Mutating a minibinder against a Mesorhizobium thioesterase

The target was a thioesterase from Mesorhizobium, or possibly one domain of it.

Target sequence: MSIASPFISEPMEIQREWCGAAEQLANAYYNVVFDRGAEGAFESLGMGTGYTQRRGLSFYTAEAHVCFIRPLHAGDQVVVKFQILDFDEKRIRSYQEIHHLDGWLAATTEVMSLHVDLDGPRVVPFPDDVKERLDAMAAAHATLPLPERAGRHIEIS

Starting sequence of the 91-residue minibinder: MRELIRDAISGALQFLAGGRVARVIIELVFPDGKRIIFDLVNPFADEEVAKDASGPREPLKPTSPNELVFNFTVDDSLEEAVDFALEAVRR

In silico complex, binder last:
């Protein structure tokens, strides 16, 4: 069974409601695009829609490194590429790129995410079924080149 | 320029405002290869997040003449941080 490497989202349109002056996407709303772009990847890990409702488990962002390269505007069509950089029993370090459909890179983010039991809250290990899928996805993504804009400031120690 | 800097710092402060995010690094990349980097930390981040985040944090330093680096904390004034960064950029 082939695992997408990197994972690539369905196209999304930049919403006017996310934009400020000159209809330019406000920096704070890039996280909305990154989050929506990663949903399919987390779905394939077994951590998609309903994961929190059924299991009481979620993710917190601990650290982020965001590069803003070329501004996006309302109406722009984009895809998000997602790859796992590394992980351990309770943490994922991931990397995403927002690409305009014309082919250019708009922004990147490297994130360290902590797996959390919301009935605490507290950081907890991934369930075994998720861990197995995470192992497989990470192995598939390990064949990708190390991204230029990742691995400088954030690490799982 | 002011609006770009404000948007970057404001966005990072908003990201940190939930109390769970320990650090946000914002990098503005320009066509000429120059970069403006804002390293913002929350020394009051949730203890569970802080324990499992990256190790000890030292202020970022420029790694090349093309980098301008600013180090702020969550309790710095937005407008003072913007004024400080803008003045340095205009040099």
């Amino acid at each position: 069974m082939s695992i997408a490497s990197p994972f690539i989202s369905e196209p999304m349109e930049i919403q006017r409601e996310w934009c400020g002056a000159a209809e330019q996407l406000a920096n704070a709303y890039y996280n909305v695009v990154f989050d929506r772009g990663a949903e399919g990847a987390f779905e394939s890990l077994g951590m998609g829609t309903g994961y929190t409702q059924r299991r009481g488990l979620s993710f917190y962002t601990a650290e982020a490194h965001v590069c803003f390269i070329r501004p996006l505007h309302a109406g722009d069509q984009v895809v998000v590429k997602f790859q796992i950089l590394d992980f351990d029993e309770k943490r994922i370090r991931s990397y995403q790129e927002i690409h305009h459909l014309d082919g250019w890179l708009a922004a990147t983010t490297e994130v360290m995410s902590l797996h959390v039991d919301l009935d605490g809250p507290r950081v907890v290990p991934f369930p075994d079924d998720v861990k197995e899928r995470l192992d497989a996805m990470a192995a598939a993504h390990a064949t990708l080149p190390l991204p230029e804009r990742a691995g400088r400031h954030i690490e799982i120690s | 320029m002011r609006e770009l800097i404000r948007d970057a710092i404001s966005g990072a402060l908003q990201f940190l405002a939930g109390g769970r995010v320990a650090r946000v690094i914002i990098e503005l990349v320009f066509p000429d290869g120059k970069r403006i980097i804002f390293d913002l930390v929350n020394p009051f981040a949730d203890e569970e997040v802080a324990k499992d985040a990256s190790g000890p944090r030292e202020p970022l330093k420029p790694t090349s003449p093309n980098e301008l680096v600013f180090n702020f904390t969550v309790d710095d004034s937005l407008e003072e941080a913007v004024d400080f960064a803008l003045e340095a950029v205009r040099r």

The site centred on a target strand running from Tyr60 to Phe68. Around it lay the helical residues Asn27 and Asn31, a patch including Lys90, Leu114 and Val123, and a C-terminal loop carrying His153. The binder's first strand paired with the target strand through backbone hydrogen bonds, while its first two helices and nearby loops reached the surrounding surface.

All structures and outcomes described here were computed, not measured. Each round tested one mutation on the parent sequence, meaning the best design up to that point.

1. A53S, in the loop after the binder's second helix, left computed binding about level. Ala53 had rested against target Glu63, whereas serine only grazed target Ala62 and Met112. The added hydroxyl found no hydrogen-bond partner on the target, and the parent sequence kept alanine.

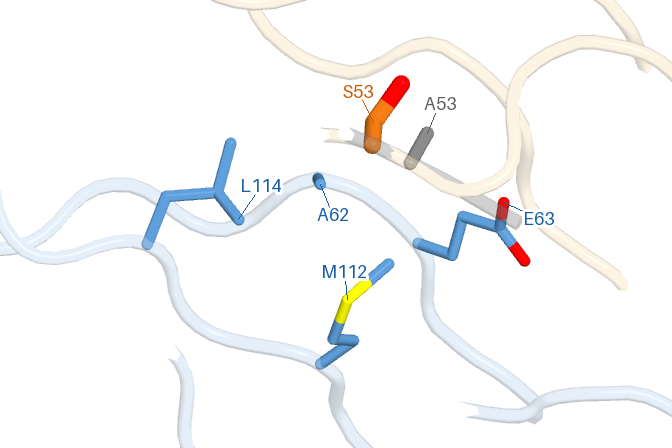
A53S near target Ala62, Glu63 and Met112, with the old side chain gray, the new one orange and target residues blue. Each close-up shows one of several predicted models, with close polar atoms joined by dashes; a bond that most other predictions lack is treated as absent in the text.

2. With F15V, in the first helix, computed binding went down. The phenylalanine ring had lain against target Asn31, Thr61 and Ala64, bridging a helix and the central strand, but valine managed only a faint touch on Asn31. Binder Val49 gained contact with target Tyr60, while binder Ala53 lost target Glu63. Valine was probably too short to fill the space, so Phe15 stayed.

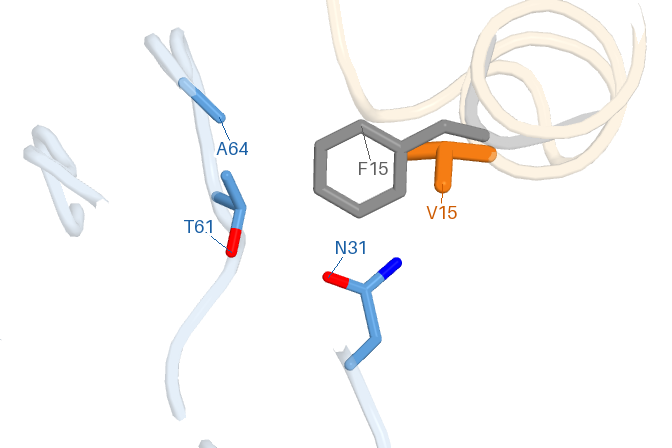
F15V with target Asn31, Thr61 and Ala64.

3. V49L, in the second helix, made no real difference to computed binding. The longer side chain exchanged target Ala62 and Leu114 for Tyr60 and Val116. Nearby, binder Asp52 slipped off target Leu114, and the following loop lost part of its hold on target Glu63. The gains and losses apparently cancelled, and valine was retained.

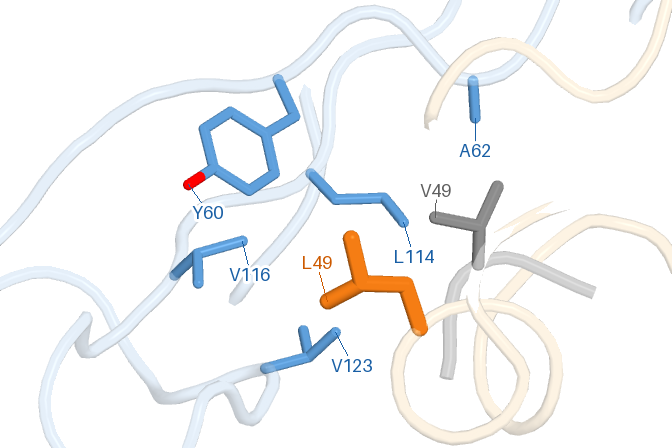
V49L among target Tyr60, Ala62, Leu114 and Val116.

4. D46E, in the loop before the second helix, sent computed binding up. Aspartate had made no lasting contact with the target, and glutamate, one methylene longer, just brushed target Tyr60 and Pro121. Binder Val49 traded target Leu114 for Tyr60, and binder Phe15 lost target Ala64. These small shifts did not clearly explain the gain, but Glu46 entered the parent sequence.

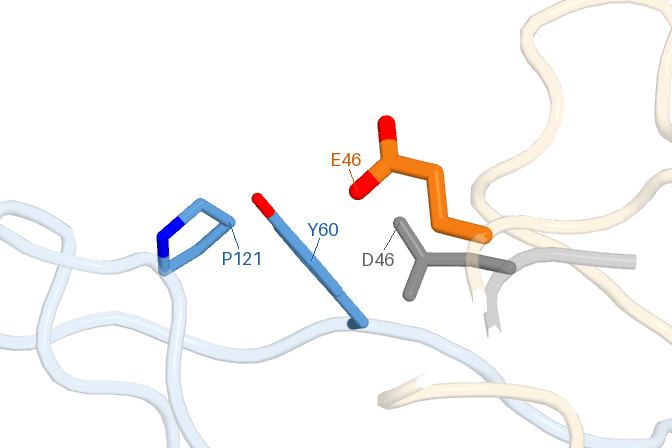
D46E beside target Tyr60 and Pro121.

5. After I26Q, in the first strand, computed binding went up. Isoleucine had made nonpolar contact with target Val66 and Phe68. Glutamine gave up Val66 but stayed against Phe68 and formed a hydrogen bond to target Asn27. Elsewhere, binder Phe15 recovered target Ala64, and binder Arg23 bonded to the backbone of target His153. Glutamine likely suited this mixed surface because its methylenes can lie on an aromatic ring while its amide meets a polar partner. The mutation was carried forward.

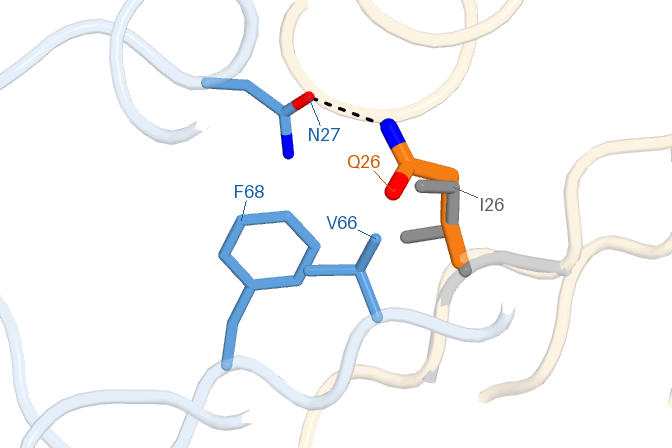
I26Q with target Asn27, Val66 and Phe68.

6. E27L, at the next binder position, drove computed binding sharply down. Leucine preserved the backbone hydrogen bonds to target Val66 and Phe68 and the contact with Cys67, but could not replace glutamate's hydrogen bond to target His65. Binder Gln26 also lost its bond to target Asn27, and binder Arg23 and Ile25 let go of target His153. A new backbone bond to target Thr61 and a salt bridge from binder Glu67 to target Arg152 evidently did not compensate. The parent sequence kept Glu27.

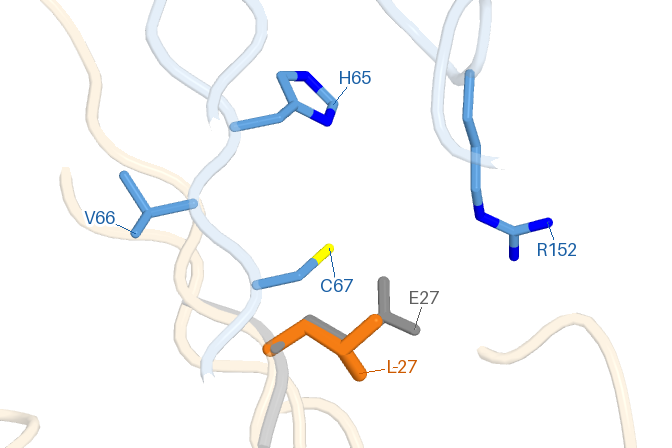
E27L with target His65, Val66, Cys67 and Arg152.

7. V29L, further along the same strand, brought computed binding down. Both residues made the backbone hydrogen bond to target Phe68 and leaned on target Ile69, so the contacts offered no explanation. Beta-branched valine generally favors a strand more than leucine does, which may have mattered. Val29 remained.

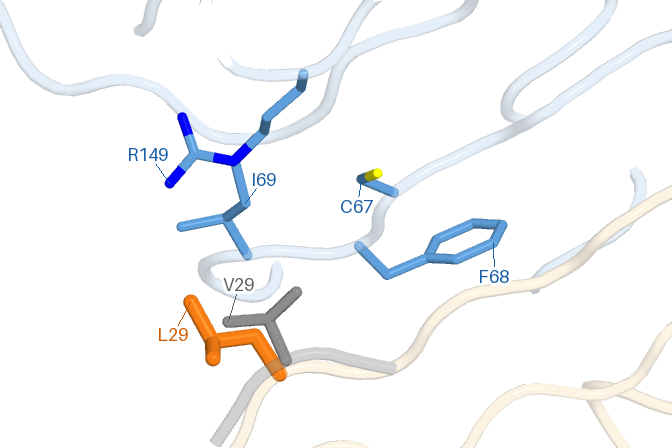
V29L near target Cys67, Phe68 and Ile69.

8. A53S was tried again, now alongside Glu46 and Gln26, and computed binding held steady. This time serine sat against target Glu63 just as alanine did. Either small residue seemed to fit, with nothing gained from the hydroxyl, and the parent sequence was unchanged.

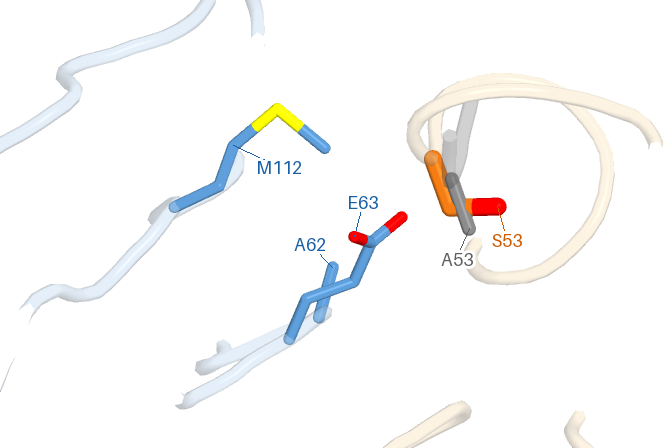
A53S beside target Ala62, Glu63 and Met112.

9. With E27V, computed binding went down. Valine kept the strand pairing and the contact with target Cys67, but the hydrogen bond to target His65 disappeared, as did the one between binder Arg23 and target His153. The drop was smaller than with leucine, perhaps because binder Gln26 kept its hydrogen bond and binder Arg35 no longer sat close to the like charge of target Arg152. Both replacements suggested that His65 needed a polar partner, and Glu27 was retained.

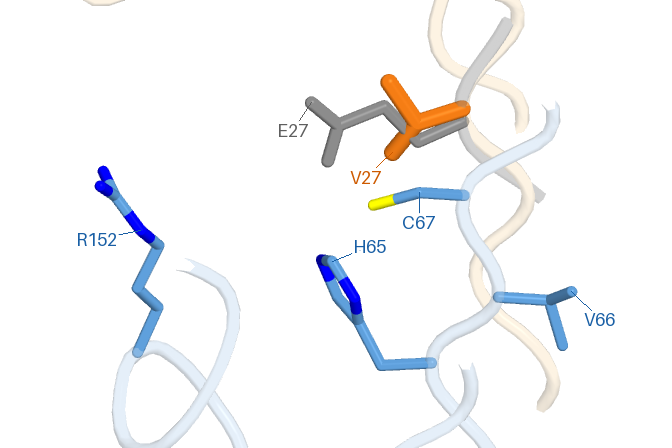
E27V with target His65, Val66, Cys67 and Arg152.

10. Q26V took computed binding down. Valine still touched target Phe68 but had no amide to offer target Asn27. Binder Phe15 lost target Ala64, and binder Arg23 lost target Glu63 and His153, although binder Arg57 picked up the His153 backbone. Much of what had appeared in round 5 was undone, which pointed to the value of the polar tip. Gln26 stayed.

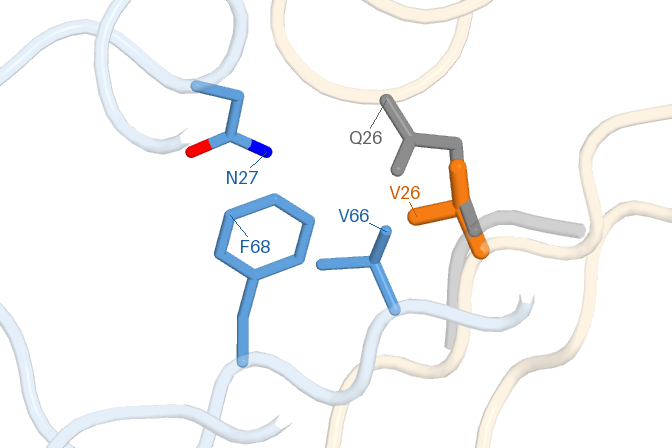
Q26V with target Asn27, Val66 and Phe68.

11. E46R reversed a charge in the binder loop, and computed binding was essentially unchanged. Arginine skimmed target Tyr60 and no longer reached Pro121. Binder Arg20 lost its hydrogen bond to that tyrosine, while binder Glu48 moved from target Arg122 and Val123 to Pro121. The sign of the charge at position 46 seemed unimportant, and the parent sequence kept glutamate.

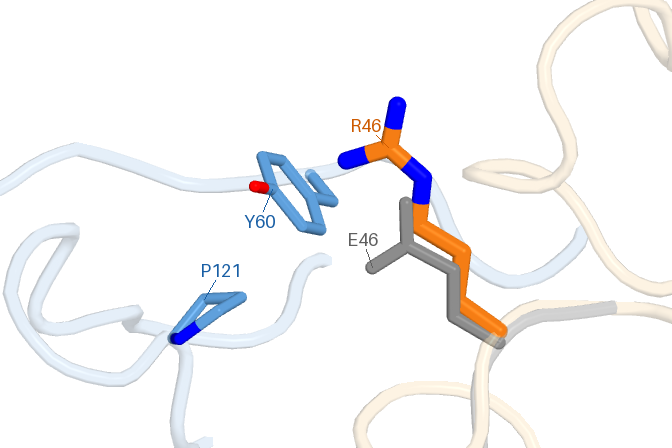
E46R beside target Tyr60 and Pro121.

12. On making Q26L, computed binding went down steeply. Leucine kept the contact with target Phe68 but lost the hydrogen bond to target Asn27, which gained one from binder Asp7. Binder Arg23 again lost target Glu63 and His153, and binder Glu48 lost its bond to the backbone of target Val123. Isoleucine, valine and leucine had now all fared worse than glutamine, consistent with a role for the amide, though that alone did not explain the size of this drop. The mutation was discarded.

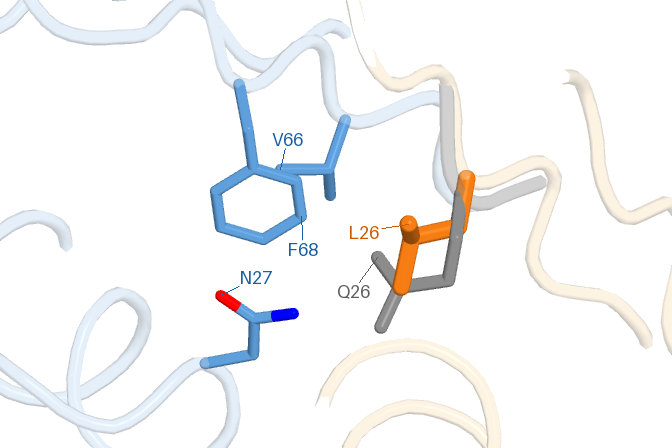
Q26L with target Asn27, Val66 and Phe68.

13. E46A left computed binding about where it was. Alanine lacked even glutamate's light contacts with target Tyr60 and Pro121. Binder Glu48 lost target Arg122 and Val123, while binder Gln14 and Val49 gained target Ala28 and Leu114, respectively. Since alanine and arginine both matched glutamate, the gain in round 4 may have come from removing aspartate more than from anything glutamate supplied. Glu46 remained in the parent sequence.

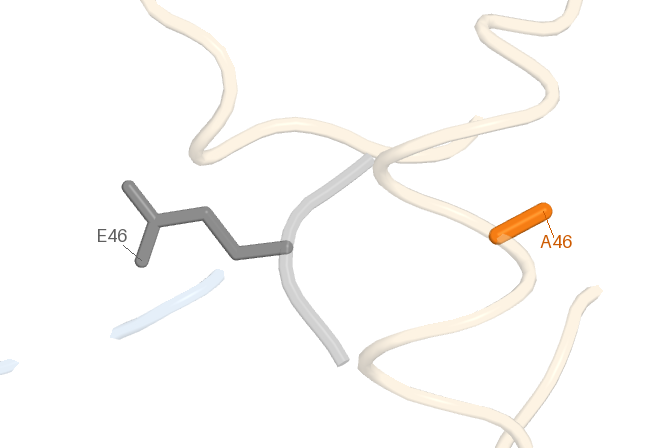
E46A, with the old binder laid onto the new pose and no target residue close enough to be drawn.

14. I25V shortened a side chain in the first strand, with no appreciable change in computed binding. Valine kept the backbone hydrogen bonds to target Ala64 and Val66 and still lay against His65, but fell short of target His153. Binder Arg23 also lost His153, and binder Val21 lost target Thr61. Contact with His153 thus appeared partly dispensable, making it a less likely cause of the drops at binder positions 26 and 27. Ile25 was kept.

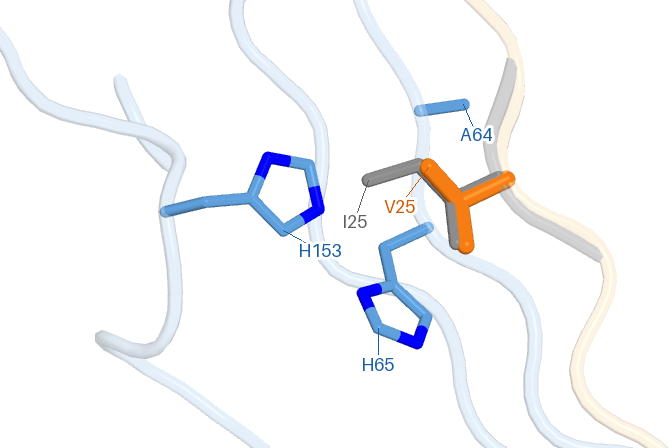
I25V with target Ala64, His65 and His153.

15. D52N, in the second helix, moved computed binding up. Aspartate had formed a salt bridge with target Lys90 while lying against target Leu114 and Val123. Asparagine kept both nonpolar contacts and held Lys90 through a hydrogen bond. A backbone hydrogen bond to target Arg91, seen in the starting design, also returned, while binder Arg23 lost its packing against target Glu63. A neutral amide is plausibly less costly than a carboxylate to shield from water beside hydrophobic residues. Asn52 was adopted.

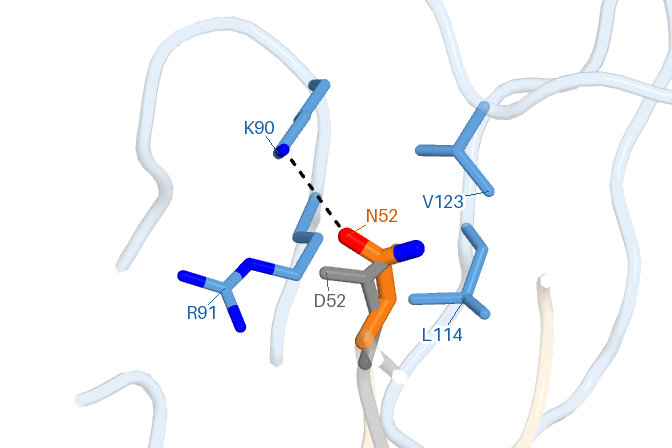
D52N among target Lys90, Arg91, Leu114 and Val123.

The best design overall combined D46E, I26Q and D52N. Its computed binding was far above that of the starting design, and its interface was predicted with confidence.

Final sequence: MRELIRDAISGALQFLAGGRVARVIQELVFPDGKRIIFDLVNPFAEEEVAKNASGPREPLKPTSPNELVFNFTVDDSLEEAVDFALEAVRR

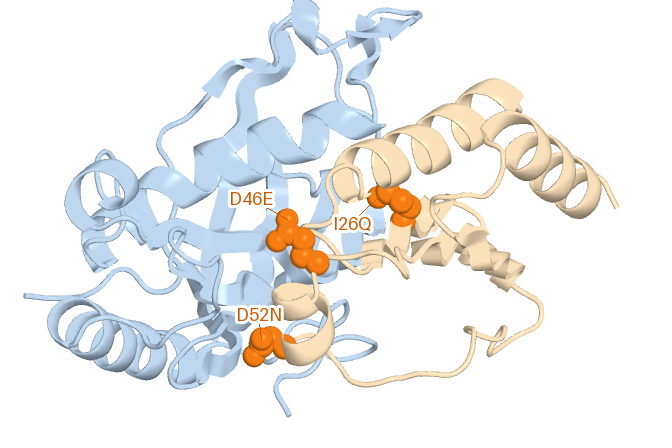
The whole final complex, with the target pale blue, the binder pale orange and the side chains changed by D46E, I26Q and D52N as orange spheres.

The predictions favored a binder whose residues 22 to 29 paired, backbone to backbone, with target Ala62 to Phe68, and whose side chains met the polar groups along that strand. That meant glutamine at binder position 26, reaching target Asn27 while lying on Phe68, and glutamate at binder position 27, bonding to target His65. Away from the pairing, they favored a large ring at position 15 to span target Asn31, Thr61 and Ala64, and a neutral amide at position 52, where target Lys90 bordered a hydrophobic patch.

There was latitude elsewhere in the binder: isoleucine or valine at 25, valine or leucine at 49, alanine or serine at 53, and glutamate, arginine or alanine at 46. The choices to avoid, by computed binding, were aliphatic side chains at 26 or 27, especially leucine, along with valine at 15, leucine at 29 and aspartate at 46 or 52.